# A nanobody against a Burkholderiales helix-turn-helix regulator

The starting design is a 122-residue nanobody that sits against a helix-turn-helix transcriptional regulator from Burkholderiales, mainly through its CDR2 and CDR3 loops.

Target sequence: MRNEVLSDAELGLEGFIRQRKLLGDRIFPASAATLWRHVKEGKFPAPVKLSIGITAWRVADVVAWQRARLESAGAK

Starting nanobody: EVQLVESGGGLVQPGRSLTLSCAASGFTLSSTLMGWYRQAPGKQRELVALIRDGQTRYADSVKGRFTISRDNAKNSIYLQMNSLRPEDTALYYCAKLDNDYDYEDPDIMTYWGQGTQVTVSS

Backbone model:
């Protein structure tokens, strides 16, 4: 078996998620108020402005946040 | 204190034009996301147009008929409404929007004016 480093595209990390999906699919499993408080406090990644009136998160950033939570929970 | 004061509404016949104005105070318009929304009776408030510096966005229903503009010296934004239709009848609101604004989630991060009524009727 070859040891490969998967690209962002191979991991599904190249896309963007808007707030409605982030909360509606419970990717961030809390209220909108908690989401934005965590963004402000640096506990959740900051979004990007895709165009005027459209704000989204990079999937890669959200996945990195999820991994950091799992590592924190598993390690200690 | 953030204040937004809309003006320019009125009763007009279909096919005519109106210009709405919004005078802002308590902040400068530079790098500020501003918009016009409207609400018809019994309907949800909907986006009409957005402006930030040189960038604009319009609802599909008003593209080609409405133009948003900004005058930083007067700390004001405007909505030029041409070719008005009865379905444009609504209370029109000026809005100061958060940097993280997304048009799907308008109510969380917005300052609103009191609104100016536009009625398009024969």
């Amino acid at each position: 078996m070859r040891n490969e480093v998967l690209s962002d595209a191979e991991l599904g990390l190249e896309g963007f998620i808007r707030q409605r999906k982030l909360l509606g699919d419970r990717i961030f499993p809390a209220s909108a108020a908690t989401l934005w408080r965590h963004v402000k406090e640096g506990k959740f990644p900051a979004p990007v402005k895709l165009s005027i009136g459209i704000t989204a998160w990079r999937v890669a950033d959200v996945v990195a946040w999820q991994r950091a939570r799992l590592e924190s929970a598993g390690a200690k | 204190e953030v204040q937004l004061v809309e003006s320019g509404g009125g009763l007009v016949q279909p096919g005519r034009s109106l210009t709405l104005s919004c005078a802002a105070s308590g902040f400068t318009l530079s790098s500020t996301l501003m918009g016009w929304y409207r609400q018809a009776p019994g309907k949800q408030r909907e986006l009409v147009a957005l402006i930030r510096d040189g960038q604009t966005r319009y609802a599909d229903s008003v593209k080609g008929r409405f133009t948003i503009s900004r005058d930083n010296a007067k700390n004001s934004i405007y909505l030029q409404m041409n070719s008005l239709r009865p379905e444009d009848t609504a209370l029109y609101y000026c809005a100061k929007l958060d940097n993280d604004y997304d048009y799907e989630d308008p109510d969380i991060m917005t300052y609103w004016g009191q609104g100016t009524q536009v009625t398009v009727s024969s």

Residues are numbered sequentially along each chain, not by an antibody scheme. The binder's Leu33, Leu50 and Gln55 gather around target Ile52, while binder Arg57 reaches target Ser51, Ile52 and Ile54. An acidic stretch of CDR3, Asp100 to Asp105, runs along target Gly53 to Thr55, touches target Trp36 and forms salt bridges with target Arg18 and Lys49. All structures and changes in binding described here are computed, not measured.

## CDR3 and the rim around target Ile52

How do D102S and I108Y change binding to the target? They erode predicted binding. Binder Asp102 pairs with target Arg18 and hydrogen-bonds to the backbone of target Thr55, while binder Ile108 only grazes target Gln19. Serine cannot keep the salt bridge, which may matter, but the variant has no reliable pose and neither mutation can be singled out.

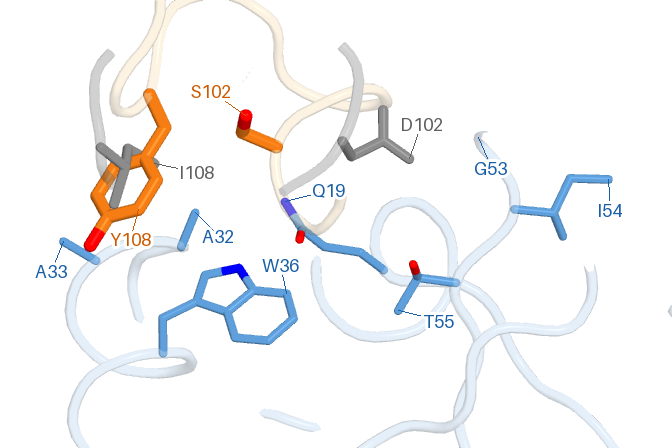
I108Y and D102S are shown near target Gln19, Trp36 and Thr55, with old side chains gray, new ones orange and target residues blue. The close-ups each come from a single predicted structure, whose polar contacts are dashed; some don't hold up in repeat predictions, and the text doesn't count them.

Is it true that Q55R, Y103F and M109L change binding very little? No, modelled binding deteriorates relative to the start. Binder Gln55 rests on target Ile52, binder Tyr103 lies against target Ile54, and binder Met109 has no lasting contact. Added charge beside a hydrophobic residue or the missing tyrosine hydroxyl could contribute, though the new contacts are uncertain.

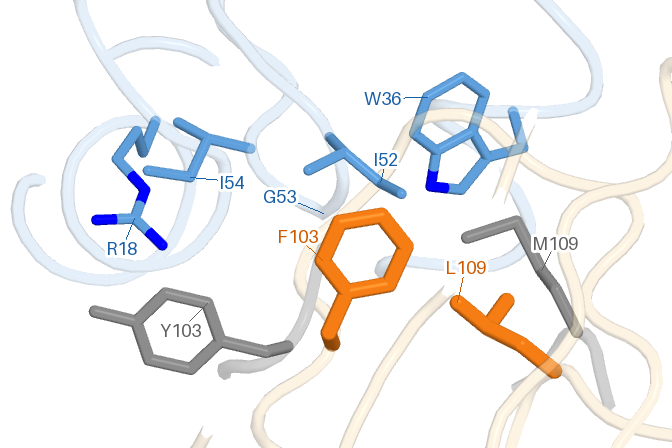
Y103F and M109L are overlaid on the earlier pose near target Arg18, Trp36 and Ile54.

Do I51P, R52L and D105E bring stronger binding than the starting design's? No, binding is predicted to weaken. Binder Ile51 and Arg52 only brush target Ile52, and binder Asp105 leans on target Gln19. No dependable pose emerges. Proline removes a backbone hydrogen-bond donor and might distort the strand leading into CDR2.

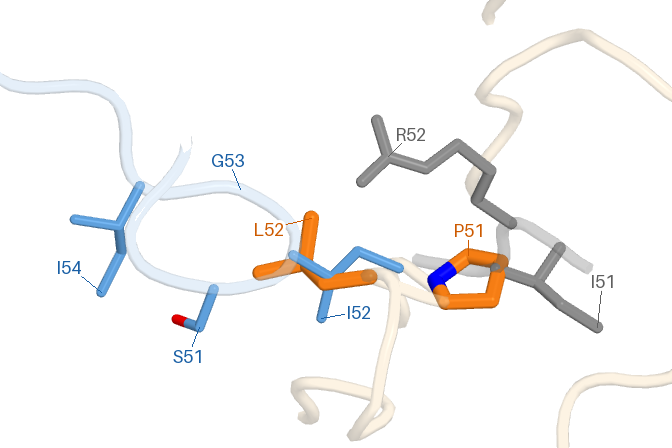
R52L and I51P are superimposed on the earlier pose beside target Ser51 to Ile54.

## Target Trp36, Lys49 and Ile52

Do N99E, D100K and I108Y weaken or strengthen binding? They strengthen it in the prediction, and this variant becomes the current lead. Binder Glu99 makes a backbone hydrogen bond to target Lys49, which asparagine hardly reached. Binder Lys100 gives up aspartate's salt bridge to that lysine but keeps the packing against target Trp36 and the backbone bond to target Thr55. Binder Tyr108 grazes target Ala33, and binder Tyr101 shifts its packing from target Gly53 to Trp36. Better coverage of the tryptophan may outweigh the lost charge pair, but credit belongs to the set.

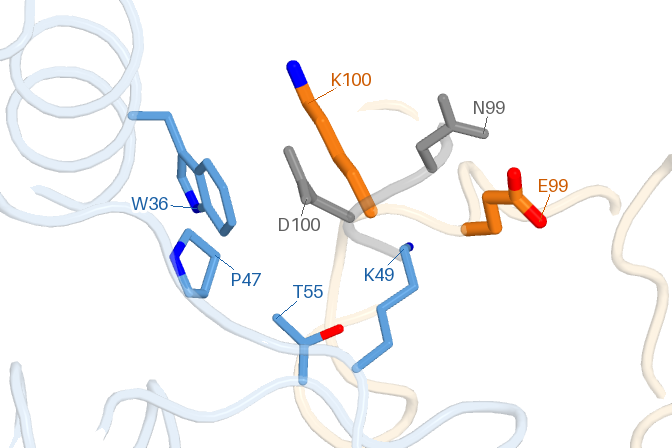
D100K and N99E appear with target Trp36, Lys49 and Thr55.

What do R52Y and P106Y do to binding? They boost predicted binding, and both join the current lead. Binder Arg52, by now packed against target Ile52, gives way to a tyrosine that keeps the contact, and an aromatic ring plausibly suits that nonpolar partner better. Binder position 106 has no steady contact before or after. Elsewhere, binder Tyr101 gains a backbone hydrogen bond to target Lys49, while binder Asp105 loses a salt bridge with target Arg20.

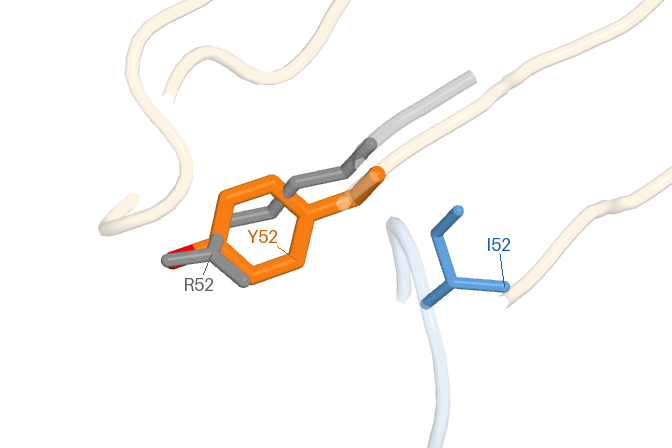
R52Y is shown beside target Ile52.

## Target Arg18 and the Ser51 to Thr55 stretch

Is it true that L29I, Q55S and D102S leave binding much as it is? No, computed binding deteriorates sharply. Binder Leu29 has no regular partner on the target, but the serines shorten a side chain touching target Ile52 and remove a charge paired with target Arg18. Those seem the likelier costs, although there is no trustworthy pose to confirm it.

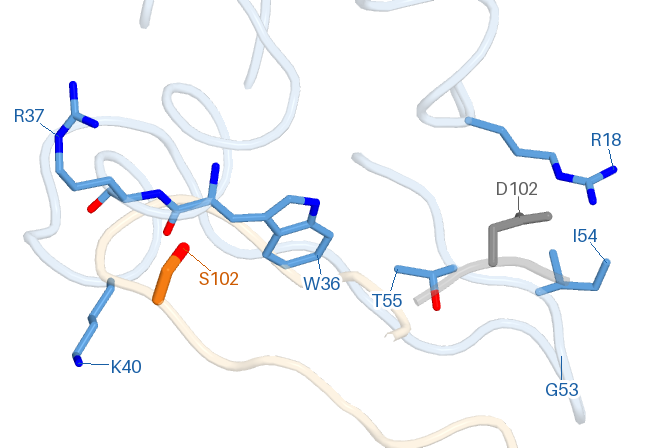
D102S is overlaid on the earlier pose near target Arg18, Trp36 and Thr55.

Do R57V, E104D and Y108I give stronger binding than the current lead's? No, predicted binding weakens greatly, and the binder's placement becomes uncertain. Valine cannot reproduce binder Arg57's hydrogen bonds to target Ser51 and the Ile52 backbone. Shortening binder Glu104 may strain its salt bridge with target Arg18, and binder position 108 loses the ring that now lies against target Trp36.

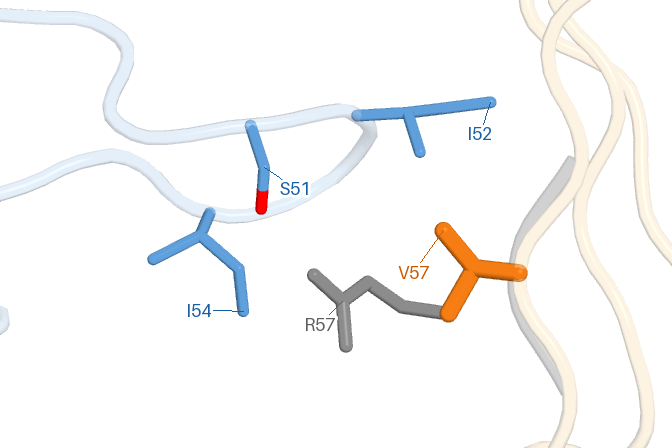
R57V is placed on the earlier pose beside target Ser51, Ile52 and Ile54.

Do Q55S and D102S by themselves weaken or strengthen binding? They weaken it severely in the model, with no clear pose. L29I is therefore not needed for such a drop. In this setting, the two serines appear to be poor substitutes for binder Gln55 against target Ile52 and binder Asp102 against target Arg18.

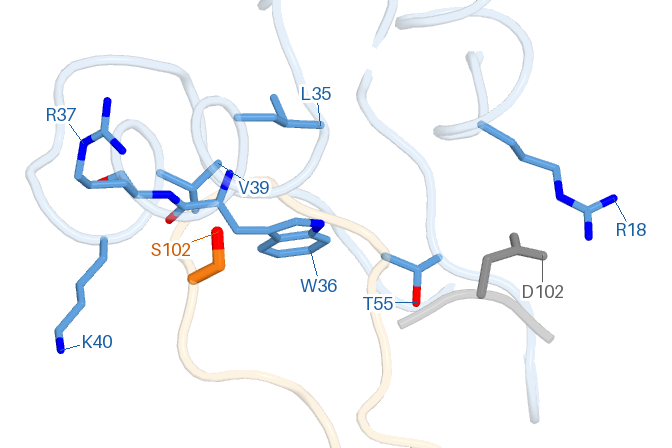
D102S is superimposed on the earlier pose among target Arg18, Trp36 and Thr55.

How do R57Q and Y108L affect binding? They erode predicted binding heavily. Glutamine can form hydrogen bonds but is shorter than binder Arg57, which spans target Ser51, Ile52 and Ile54. Leucine is hydrophobic but lacks the flat face that binder Tyr108 offers target Trp36. Either loss could matter, and the new contacts cannot be resolved.

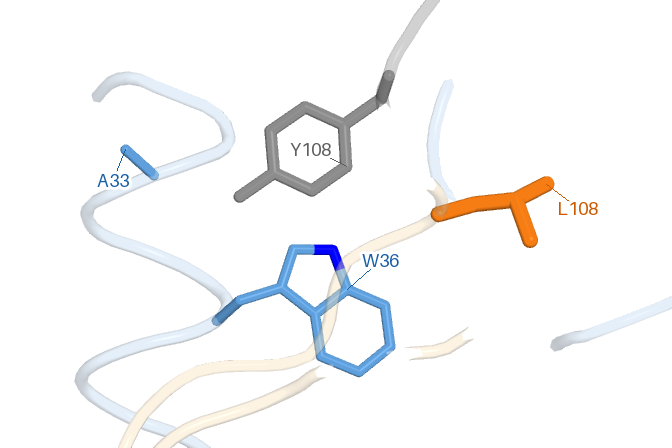
Y108L is overlaid on the earlier pose near target Ala33 and Trp36.

Is it true that I51Y, Y52I and R57I make little difference? No, binding is expected to deteriorate steeply. All three binder positions meet target Ile52, though position 51 only just does. The mutations add bulk there, remove the neighbouring ring and abolish binder Arg57's side-chain hydrogen bonds. No convincing pose results, suggesting that this patch needs shape and polar contacts as well as hydrophobicity.

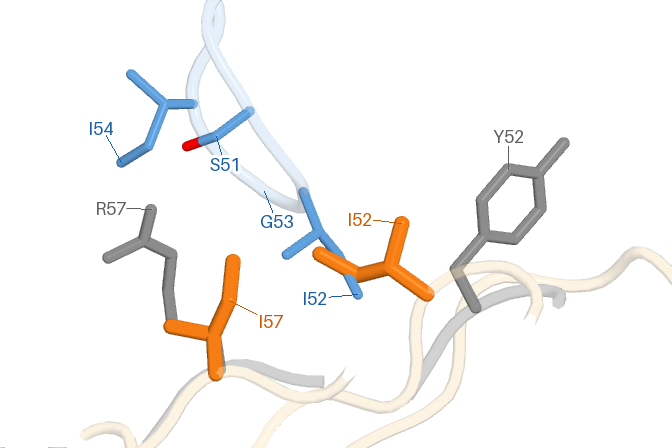
Y52I and R57I are laid onto the earlier pose beside target Ser51 to Ile54.

## CDR3 along target Trp36, Thr55 and Arg18

Do L50F, K100T and Y103W bring about stronger binding? No, modelled binding is far weaker, and the pose is unsettled. Binder Leu50 and Tyr103 fit against target Ile52 and Ile54 respectively, where larger side chains may crowd the interface. Threonine also offers target Trp36 less aliphatic surface than binder Lys100 does.

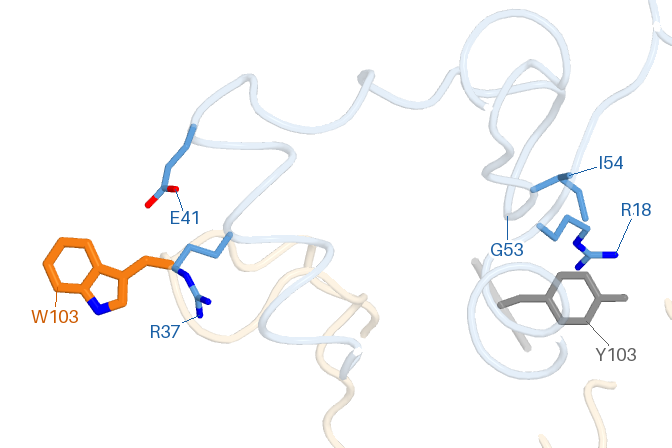
Y103W is overlaid on the earlier pose near target Arg18, Gly53 and Ile54.

Do K100D and Y108G weaken or strengthen binding? They weaken predicted binding greatly. Binder Asp100 keeps lysine's contact with target Trp36 and its backbone bond to target Thr55, whereas binder Gly108 loses tyrosine's packing against the tryptophan. The missing ring is the visible difference, but this round cannot separate it from the charge reversal.

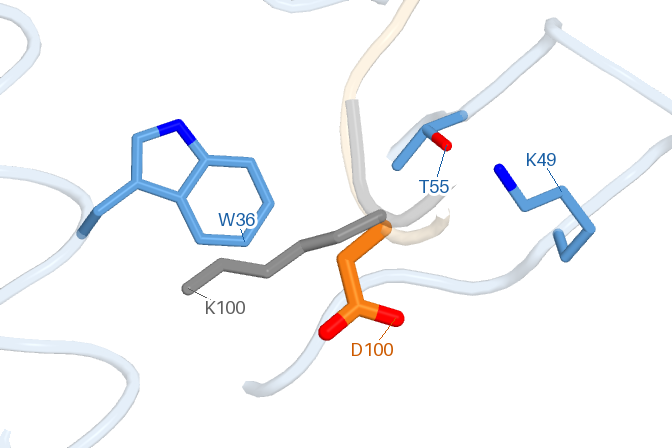
K100D appears with target Trp36, Lys49 and Thr55.

What happens to binding with K100D and E104D? It erodes sharply in the prediction, leaving no reliable pose. Binder Lys100 lies against target Trp36, while binder Glu104 contacts target Arg20 and forms a salt bridge with target Arg18. Aspartate at 104 keeps the charge but may lack the reach. K100D, shared with the previous round, could equally be responsible.

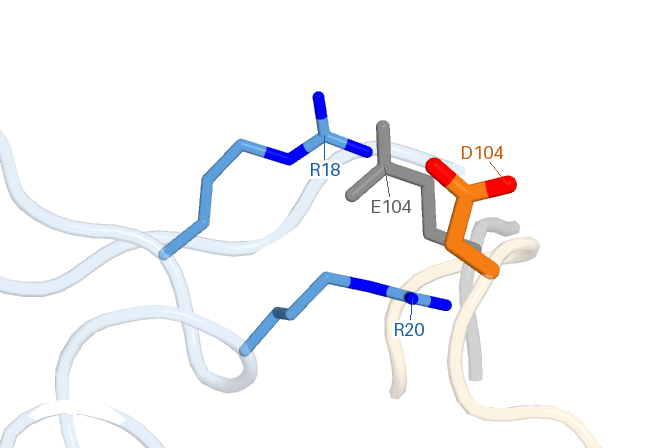
E104D is shown with target Arg18 and Arg20.

Is it true that Q55S, D102S and M109G change binding very little? No, predicted binding improves, and all three enter the current lead. Binder Ser55 still touches target Ile52. Binder Ser102 replaces the salt bridge to target Arg18 with a hydrogen bond and keeps its bond to the target Thr55 backbone. Binder Tyr101 loses its backbone bonds to target Lys49 and Thr55, and binder Tyr103 stops packing against target Gly53.

The same serines without M109G fare far worse on the same lead, so the glycine makes the difference. Contacts do not explain why, since binder position 109 has no steady one in either form. Glycine may let CDR3 adopt a more suitable shape.

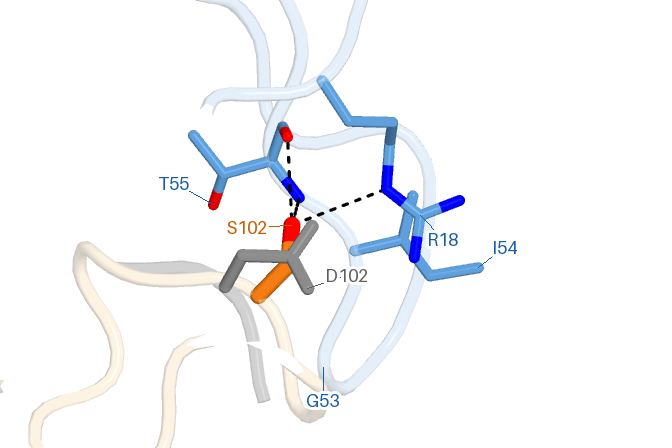
D102S appears with target Arg18, Gly53, Ile54 and Thr55.

Do K100M, Y103E and E104Q give stronger binding than the current lead's? No, computed binding weakens drastically. Binder Tyr103's ring against target Ile54 becomes a carboxylate, and binder Glu104 loses the charge that pairs with target Arg18. Methionine beside target Trp36 looks the mildest change, but without a firm pose that remains an inference.

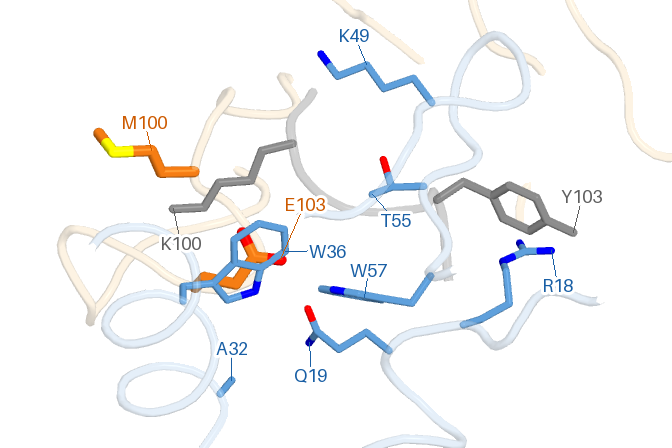
Y103E and K100M are superimposed on the earlier pose near target Arg18, Trp36 and Thr55.

Do Y52F, Y103R and D105G weaken or strengthen binding? They are predicted to weaken it greatly, with no credible pose. Binder position 52 retains a ring for target Ile52, but arginine brings charge to the contact with target Ile54, and glycine removes the side chain resting on target Gln19. The two CDR3 mutations seem the likelier causes.

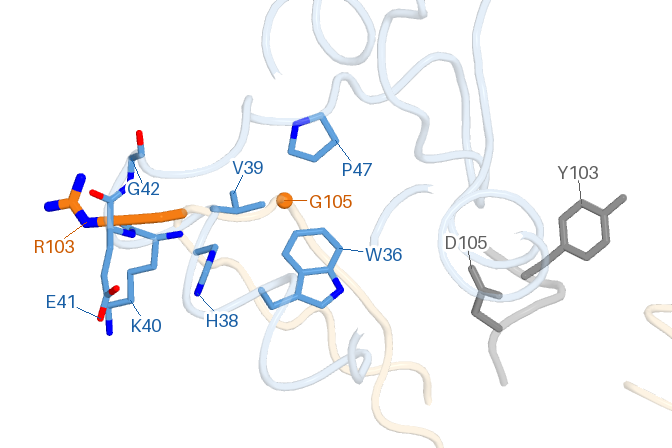
Y103R and D105G are overlaid on the earlier pose near target Trp36, Lys40 and Glu41.

## The whole interface

The best design overall comes from the Q55S, D102S and M109G round, and also carries R52Y, N99E, D100K, P106Y and I108Y. Its predicted binding is far better than the starting design's, and its interface is modelled with moderate confidence.

Final sequence: EVQLVESGGGLVQPGRSLTLSCAASGFTLSSTLMGWYRQAPGKQRELVALIYDGSTRYADSVKGRFTISRDNAKNSIYLQMNSLRPEDTALYYCAKLDEKYSYEDYDYGTYWGQGTQVTVSS

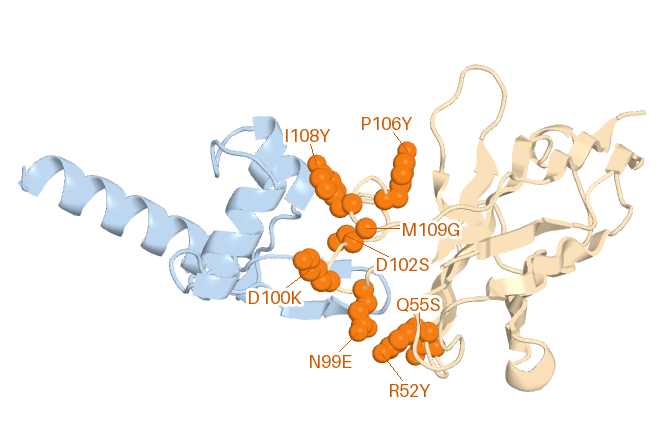
The final complex shows the target in pale blue and the binder in pale orange, with side chains that differ from the start as orange spheres.

The predictions favor a largely nonpolar cradle for target Ile52, built from binder Leu33, Leu50 and Tyr52 and edged by Ser55. Beside it, binder Arg57 supplies a long hydrogen-bond donor. In CDR3, they favor broad packing surfaces, with binder Lys100 and Tyr101 against target Trp36, binder Tyr103 against target Ile54, and binder Tyr108, which ends up on target Ala32. The target's basic Arg18 and Arg20 suit the long acidic side chain and backbone of binder Glu104, and hydrogen bonds involving the backbone tie the loop to target Gly53 and Thr55.

The predictions argue against replacing binder Arg57, Tyr103, Glu104 or Tyr108. Every variant that does so fares worse, even with a similar residue, although each carries other mutations too. The paired serines at binder positions 55 and 102 are favored only alongside Gly109, so a side chain at this interface is best judged together with the loop that holds it.